Target, a NUDIX domain-containing protein from Sphingomonadales: MPSSISRHERSDGAARLIRAGMWLSHGLRRLYWFVVRPVTRGVRAIPVTPDGRVVLVRHSYVPGWHLPGGGWEAGEAAESAMLRELREEIGLVSHGSVTWLEEYFHRPNHKRDTVQLFHVADVVVVPRLSLEIEAVAAWPPDALPADATAATRRQVAQWVLRAGADGGT

Starting minibinder, 72 residues: MPARSRARYNVMMNALTPEERFDFAEFLHRRGRISGPPPAARRAISAEEFQAAYPDVEIPRSDFLEFLRRVR

Predicted starting complex, target first:
């Protein structure tokens, strides 16, 4: 039985270092992937009830009311990802028309986070609260909660003004 | 002001920071929506102050949407 720490560990140590290097490289690739690809693409929705109120969510881990949404995976259509997030976050049961509003860039890095914004008409929701979803409520678009995020207020304003242009005002 | 126009106004003002409201007033002035001289120095403006300064301004939806594109 080899008992030389130096000789035995150098042989096993080289293999362990190669395996650690492979795991470290895999971990770095996963971190890079998490930072660069799946975290950098998102979907967001303005879900509107038949009576014209906007459904917002309150997450337990961030302050304020905001639009529902999340990330999407490569190969998933953005609209499909958005509807999946609505089912998960606000308990979407049914909806009317889905309208793409815009793609916008949120700047934290050179890769630029992109978000696809949708309007979803005539939503019917049965909210299911969770550890992550603290509250779900519908708000008049001209009287959003005081702690609605700035992005939420701007995105709702975009929808309101586009809808008015379509119907005249 | 009609209720629908007031709602639209509230939506627009609530989407802007106080500093952006000043910039929006300058933008509207350059577009000919606001008469008179522009303010001398950039400053924060509340929604109430904006209404008081420009009570008769008509804000086309396209102007507001264009302004939002610029401030992103």
């Amino acid at each position: 039985m080899p008992s030389s720490i130096s000789r035995h560990e150098r042989s096993d140590g080289a293999a362990r270092l190669i395996r650690a290097g492979m795991w470290l490289s895999h971990g770095l690739r996963r971190l890079y992937w998490f930072v660069v690809r799946p975290v950098t693409r998102g979907v967001r929705a303005i879900p509107v009830t038949p009576d014209g109120r906007v459904v917002l969510v309150r997450h337990s881990y961030v302050p304020g009311w905001h639009l529902p949404g999340g990330g999407w995976e490569a190969g998933e259509a953005a609209e499909s990802a958005m509807l999946r997030e609505l089912r998960e976050e606000i308990g979407l049961v049914s909806h009317g028309s889905v309208t793409w509003l815009e793609e916008y860039f949120h700047r934290p890095n050179h890769k630029r986070d992109t978000v696809q914004l949708f309007h979803v008409a005539d939503v019917v929701v049965v909210p299911r609260l969770s550890l992550e979803i603290e509250a779900v409520a519908a708000w008049p678009p001209d009287a959003l909660p005081a702690d609605a995020t700035a992005a939420t207020r701007r995105q709702v304003a975009q929808w309101v003004l586009r809808a008015g242009a379509d119907g005249g005002t | 002001m009609p209720a629908r126009s007031r709602a639209r106004y509230n939506v627009m003002m609530n989407a802007l920071t106080p500093e952006e409201r000043f910039d929006f007033a300058e933008f509207l002035h350059r577009r000919g929506r606001i008469s008179g001289p522009p303010p001398a120095a950039r400053r924060a403006i509340s929604a109430e102050e904006f209404q008081a300064a420009y009570p008769d301004v008509e804000i086309p939806r396209s102007d507001f949407l264009e302004f939002l594109r610029r401030v992103r």

The site centred on a target helix carrying nonpolar Ala157, Val160 and Leu161 alongside Arg154, Gln158 and Arg162. A loop bearing Asp142 and a strand bearing Glu102 lay nearby. The binder approached mainly through helices 1 and 4. All structures and binding effects described here were inferred by computation, not observed. Each design was made from, and compared with, the parent sequence, meaning the best obtained so far.

## Design 1: A15R, R61A

Binder Ala15 had made a backbone hydrogen bond to target Arg154, while Arg61 touched target Leu161 and Ala165 and hydrogen-bonded to the Gly164 backbone. Together, the mutations were predicted to be very harmful. No reliable pose emerged, and their effects could not be separated.

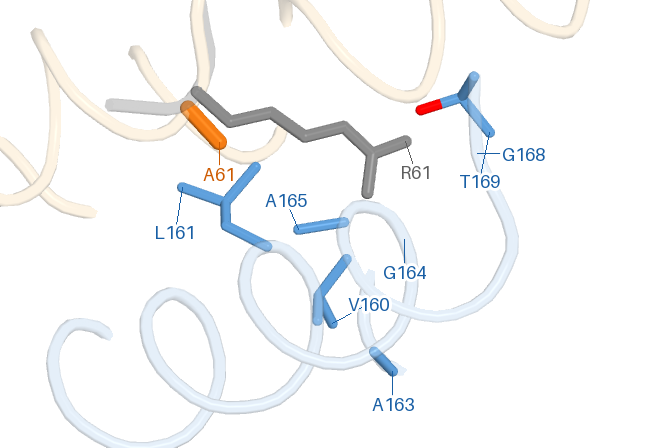
R61A laid onto the parent pose (old side chain gray, new orange), with target Leu161, Gly164 and Ala165 in blue. Throughout, dashed lines are the polar contacts of just the one model drawn; the text follows the consensus of the predictions, so the two can differ.

## Design 2: A7H, R61H

Histidines replaced binder Ala7, which rested on target Asp142, and Arg61, beside target Leu161. The modelled interface deteriorated. The binder could not be placed with confidence, leaving the cause unclear.

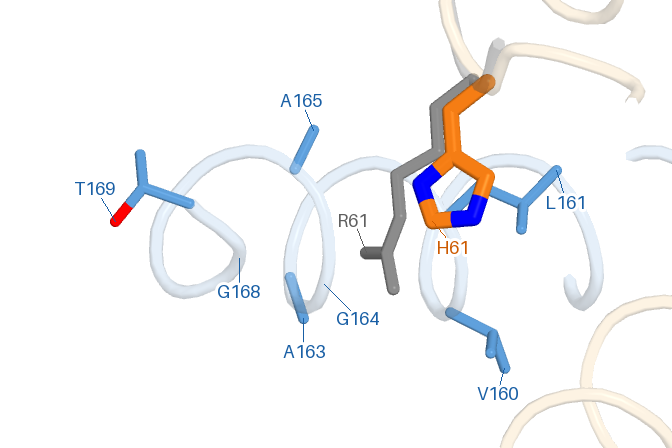
R61H with target Leu161, Gly164 and Ala165.

## Design 3: F64L, L65M

Binder Phe64 and Leu65 both lay against target Leu161, and Leu65 also met target Gln158. The pair was predicted to be harmful. Both replacements were hydrophobic, yet no dependable pose resulted.

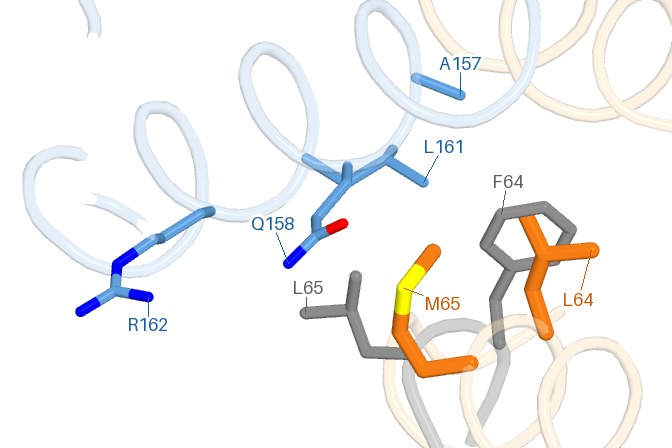
F64L and L65M with target Gln158 and Leu161.

## Design 4: T17D, R61E

Acidic residues replaced binder Thr17, a loop residue grazing target Arg154, and Arg61, which contacted target Leu161, Gly164 and Ala165. The modelled interface deteriorated, and the pose was too uncertain to implicate either charge.

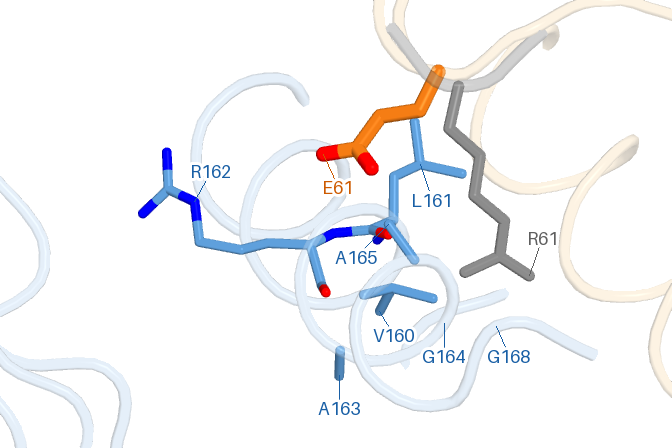
R61E with target Leu161, Arg162 and Ala165.

## Design 5: R4N, N14E

In binder helix 1, Arg4 had touched target Thr169, and Asn14 had only brushed target Asp142 and Arg153. These mutations were predicted to be strongly harmful. No trustworthy pose was available, so repulsion between Glu14 and Asp142 remained a conjecture.

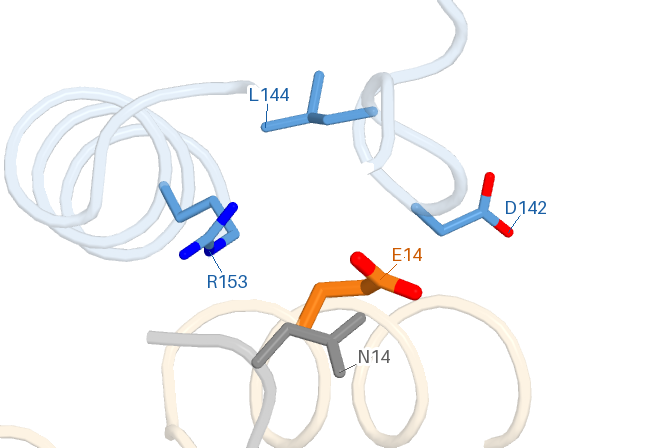
N14E with target Asp142, Leu144 and Arg153.

## Design 6: F64L

Binder Phe64, against target Leu161, was mutated alone. The change was predicted to be harmless but offered no gain and was not kept. Leu64 still met Leu161, suggesting that the ring was dispensable and that Design 3 had suffered from L65M or the combination.

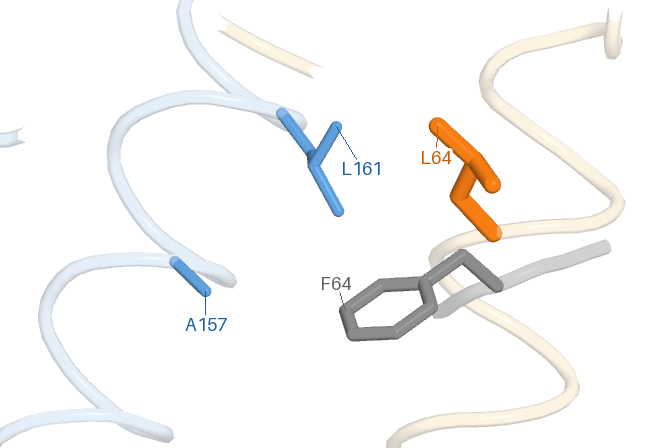
F64L with target Ala157 and Leu161.

## Design 7: N14Q

Binder Asn14, scarcely reaching target Asp142 and Arg153, was lengthened by one methylene group. The modelled interface improved greatly, and this became the parent sequence. Gln14 hydrogen-bonded to the backbone of target Pro141 and Leu144 and nestled against Leu144. The extra length probably brought its amide within range of backbone groups that the loop left available.

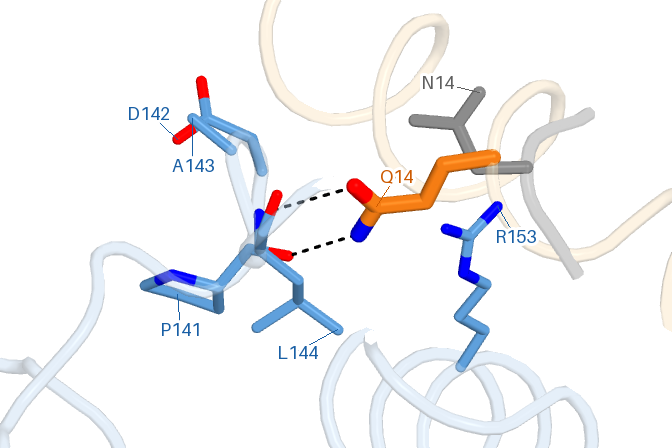
N14Q with target Pro141, Asp142 and Leu144.

## Design 8: A15W

Tryptophan replaced binder Ala15, which sat against target Arg154. The modelled interface deteriorated sharply, leaving no credible pose. Together with Design 1, this suggested too little room for a large side chain here.

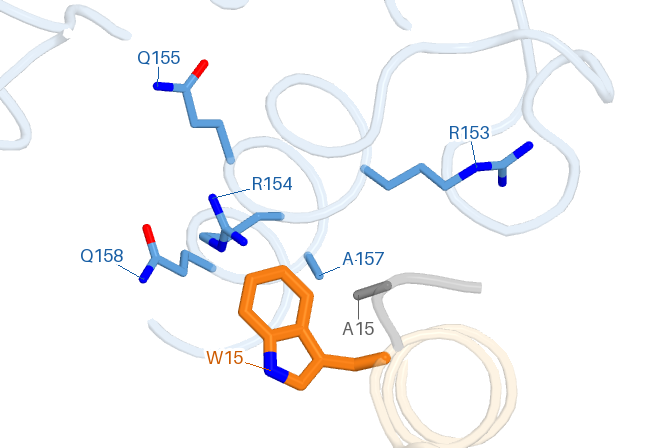
A15W with target Arg153, Arg154 and Ala157.

## Design 9: R61L, L65F

In the parent sequence, binder Arg61 touched target Leu161, and Leu65 touched target Gln158, Leu161 and Arg162. The combination was predicted to be harmful. Both new residues kept the same partners, so the contacts did not explain the loss.

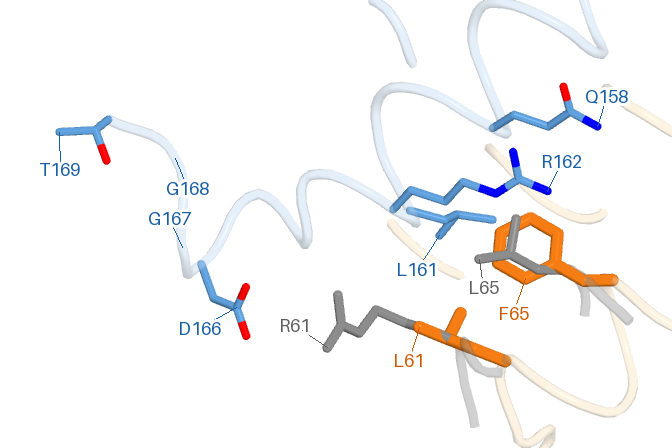
R61L and L65F with target Gln158, Leu161 and Arg162.

## Design 10: T17Y

Binder Thr17, in marginal contact with target Arg154, became tyrosine. This was predicted to be very harmful, and placement became unreliable. Threonine just before a helix often caps it, so lost support for helix 2 or added bulk may have been responsible.

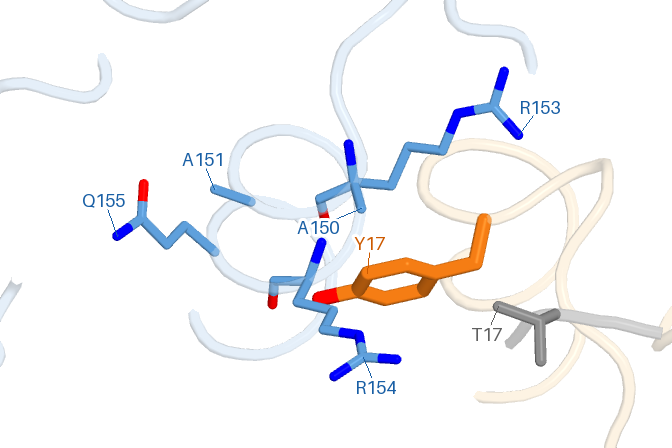
T17Y laid onto the parent pose, with target Arg153 and Arg154.

## Design 11: V11I

Binder Val11 sat among target Asp142, Ala157 and Val160. With isoleucine, the modelled interface held about level, and the parent sequence was retained. Ile11 kept those partners and reached target Pro141, suggesting room for an extra methyl group but little reward.

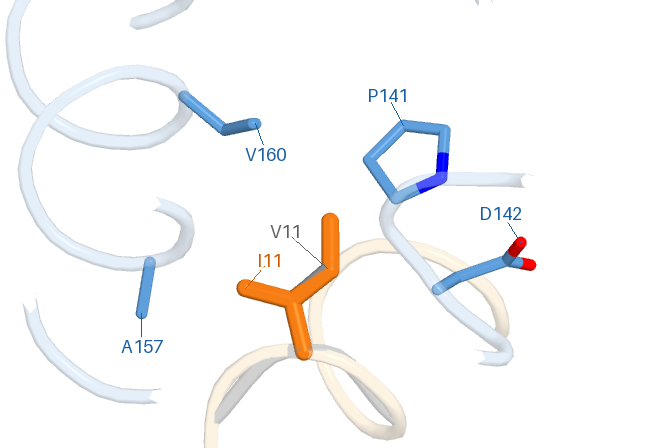
V11I with target Pro141, Asp142, Ala157 and Val160.

## Design 12: A7N, R61I

Binder Ala7 had contacted target Asp142, and Arg61 target Leu161. The modelled interface deteriorated. Both contacts survived, but binder Leu65 parted from Leu161, which offered at most a partial explanation.

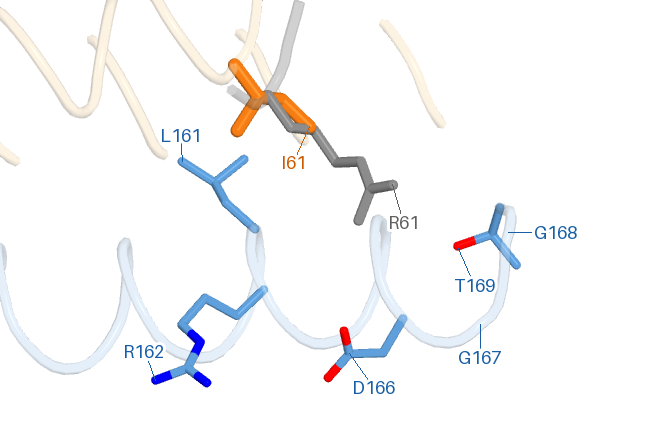
R61I with target Leu161 and Arg162.

## Design 13: F22Y, R61S

Phe22, in binder helix 2, had no persistent target contact, whereas Arg61 leaned on target Leu161. Predicted to be helpful, both mutations were carried forward. Tyr22 stayed off the interface, Ser61 only skimmed Leu161, and binder Leu65 again lost Leu161. These contacts did not account for the gain, and neither mutation could be credited alone.

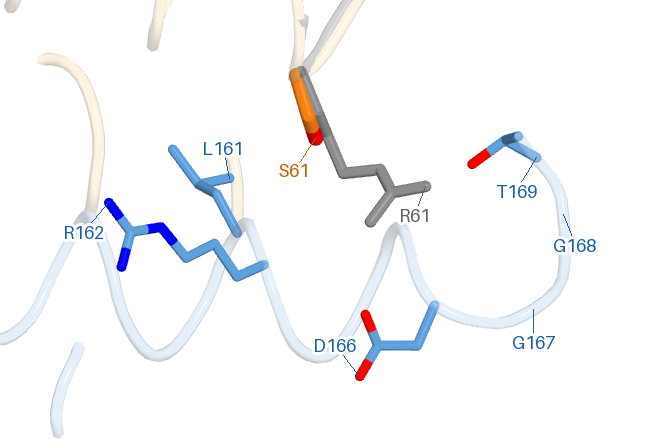
R61S with target Leu161 and Arg162.

## Design 14: N10D, F67W

Binder Asn10 lay against target Asp142, while Phe67 had no regular target partner. The pair was predicted to be harmful. Asp10 placed a negative charge beside Asp142, making repulsion a likely cause, although Trp67, still off the interface, could also have disturbed the binder.

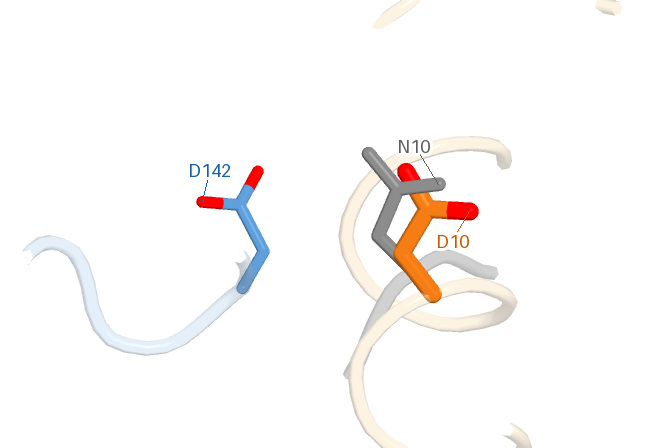
N10D with target Asp142.

## Design 15: F64M, V71Y

In binder helix 4, Phe64 touched target Leu161, and Val71 lacked a lasting target contact. The modelled interface improved, and both mutations entered the parent sequence. Met64 kept Leu161, and Tyr71 lay against target Arg154. Binder Leu65 regained target Leu161 and Arg162, and binder Arg72 formed a salt bridge with target Glu102. Aromatic rings pair well with arginine, and flexible methionine may have let the helix settle, but neither mutation was tested alone.

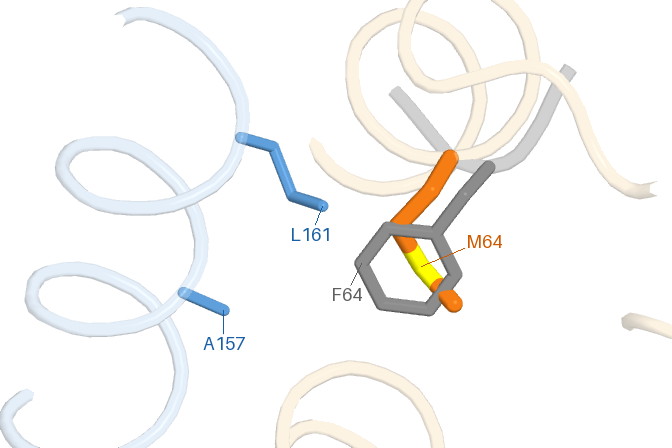
F64M with target Ala157 and Leu161.

## Design 16: S61D

Binder Ser61, now resting on target Leu161, became aspartate. The mutation was predicted to be harmful. Asp61 kept that contact, but among other shifts, binder Met12 lost Leu161 and Tyr71 lost target Arg154. A short, charged side chain may have been poorly suited to this nonpolar neighbour.

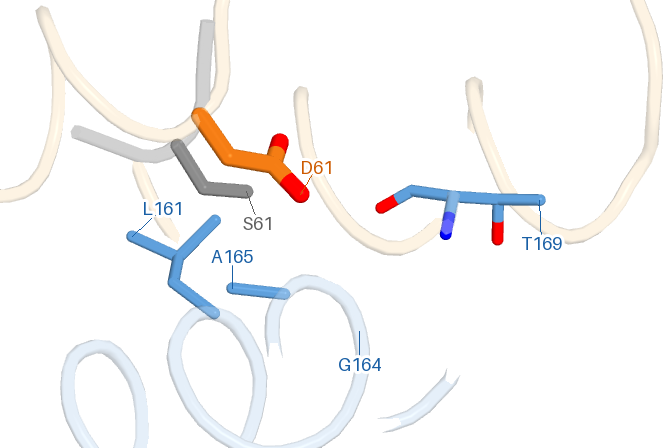
S61D with target Leu161, Gly164 and Ala165.

## Design 17: R72Y

The binder's terminal Arg72 formed a salt bridge with target Glu102, while lying near the like-charged target Arg162. With tyrosine, the modelled interface deteriorated. Tyr72 merely grazed target Arg154 and Gln158, and binder Leu68 and Tyr71 lost their packing against Arg154. The salt bridge had apparently outweighed any repulsion.

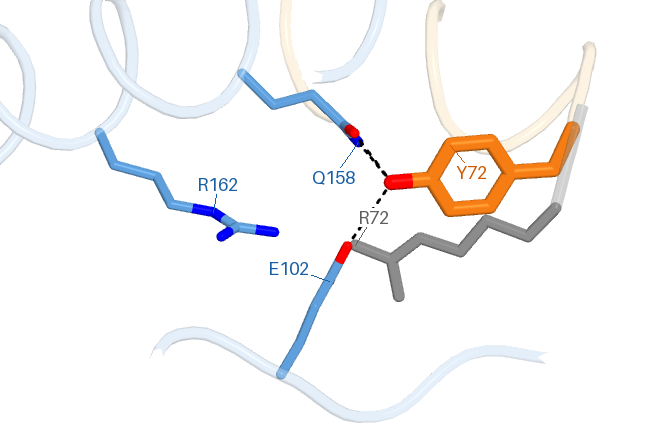
R72Y with target Glu102, Gln158 and Arg162.

## What the predictions favored

Design 15 was the best overall: MPARSRARYNVMMQALTPEERYDFAEFLHRRGRISGPPPAARRAISAEEFQAAYPDVEIPSSDMLEFLRRYR

It carried N14Q, F22Y, R61S, F64M and V71Y, and its confidently modelled interface was greatly improved over the start.

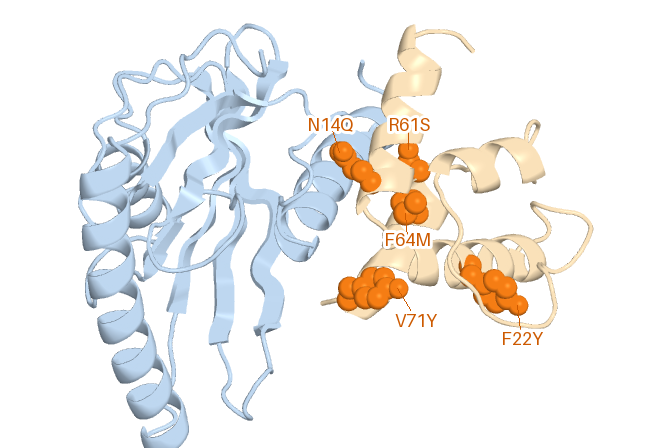
The whole final complex, with the target pale blue, the binder pale orange and the mutated side chains as orange spheres.

On binder helix 1, the predictions most clearly favored glutamine at position 14, a neutral amide long enough to reach the backbone of target Pro141 and Leu144. Valine or isoleucine suited position 11, against target Ala157 and Val160, and small alanine suited position 15.

Around target Leu161, they favored hydrophobic cover from binder Met12, Leu65 and position 64, where no ring was needed. Binder Leu68 and Tyr71 met target Arg154, and binder Arg72 supplied a positive charge for target Glu102. Tyr22, Ser61, Met64 and Tyr71 were supported only as members of paired mutations.

The predictions argued against bulky aromatics at binder positions 15 and 17, aspartate at 61 and loss of the terminal salt bridge. Less certainly, they disfavored acidic residues at positions 10 and 14, near target Asp142, and methionine or phenylalanine in place of binder Leu65.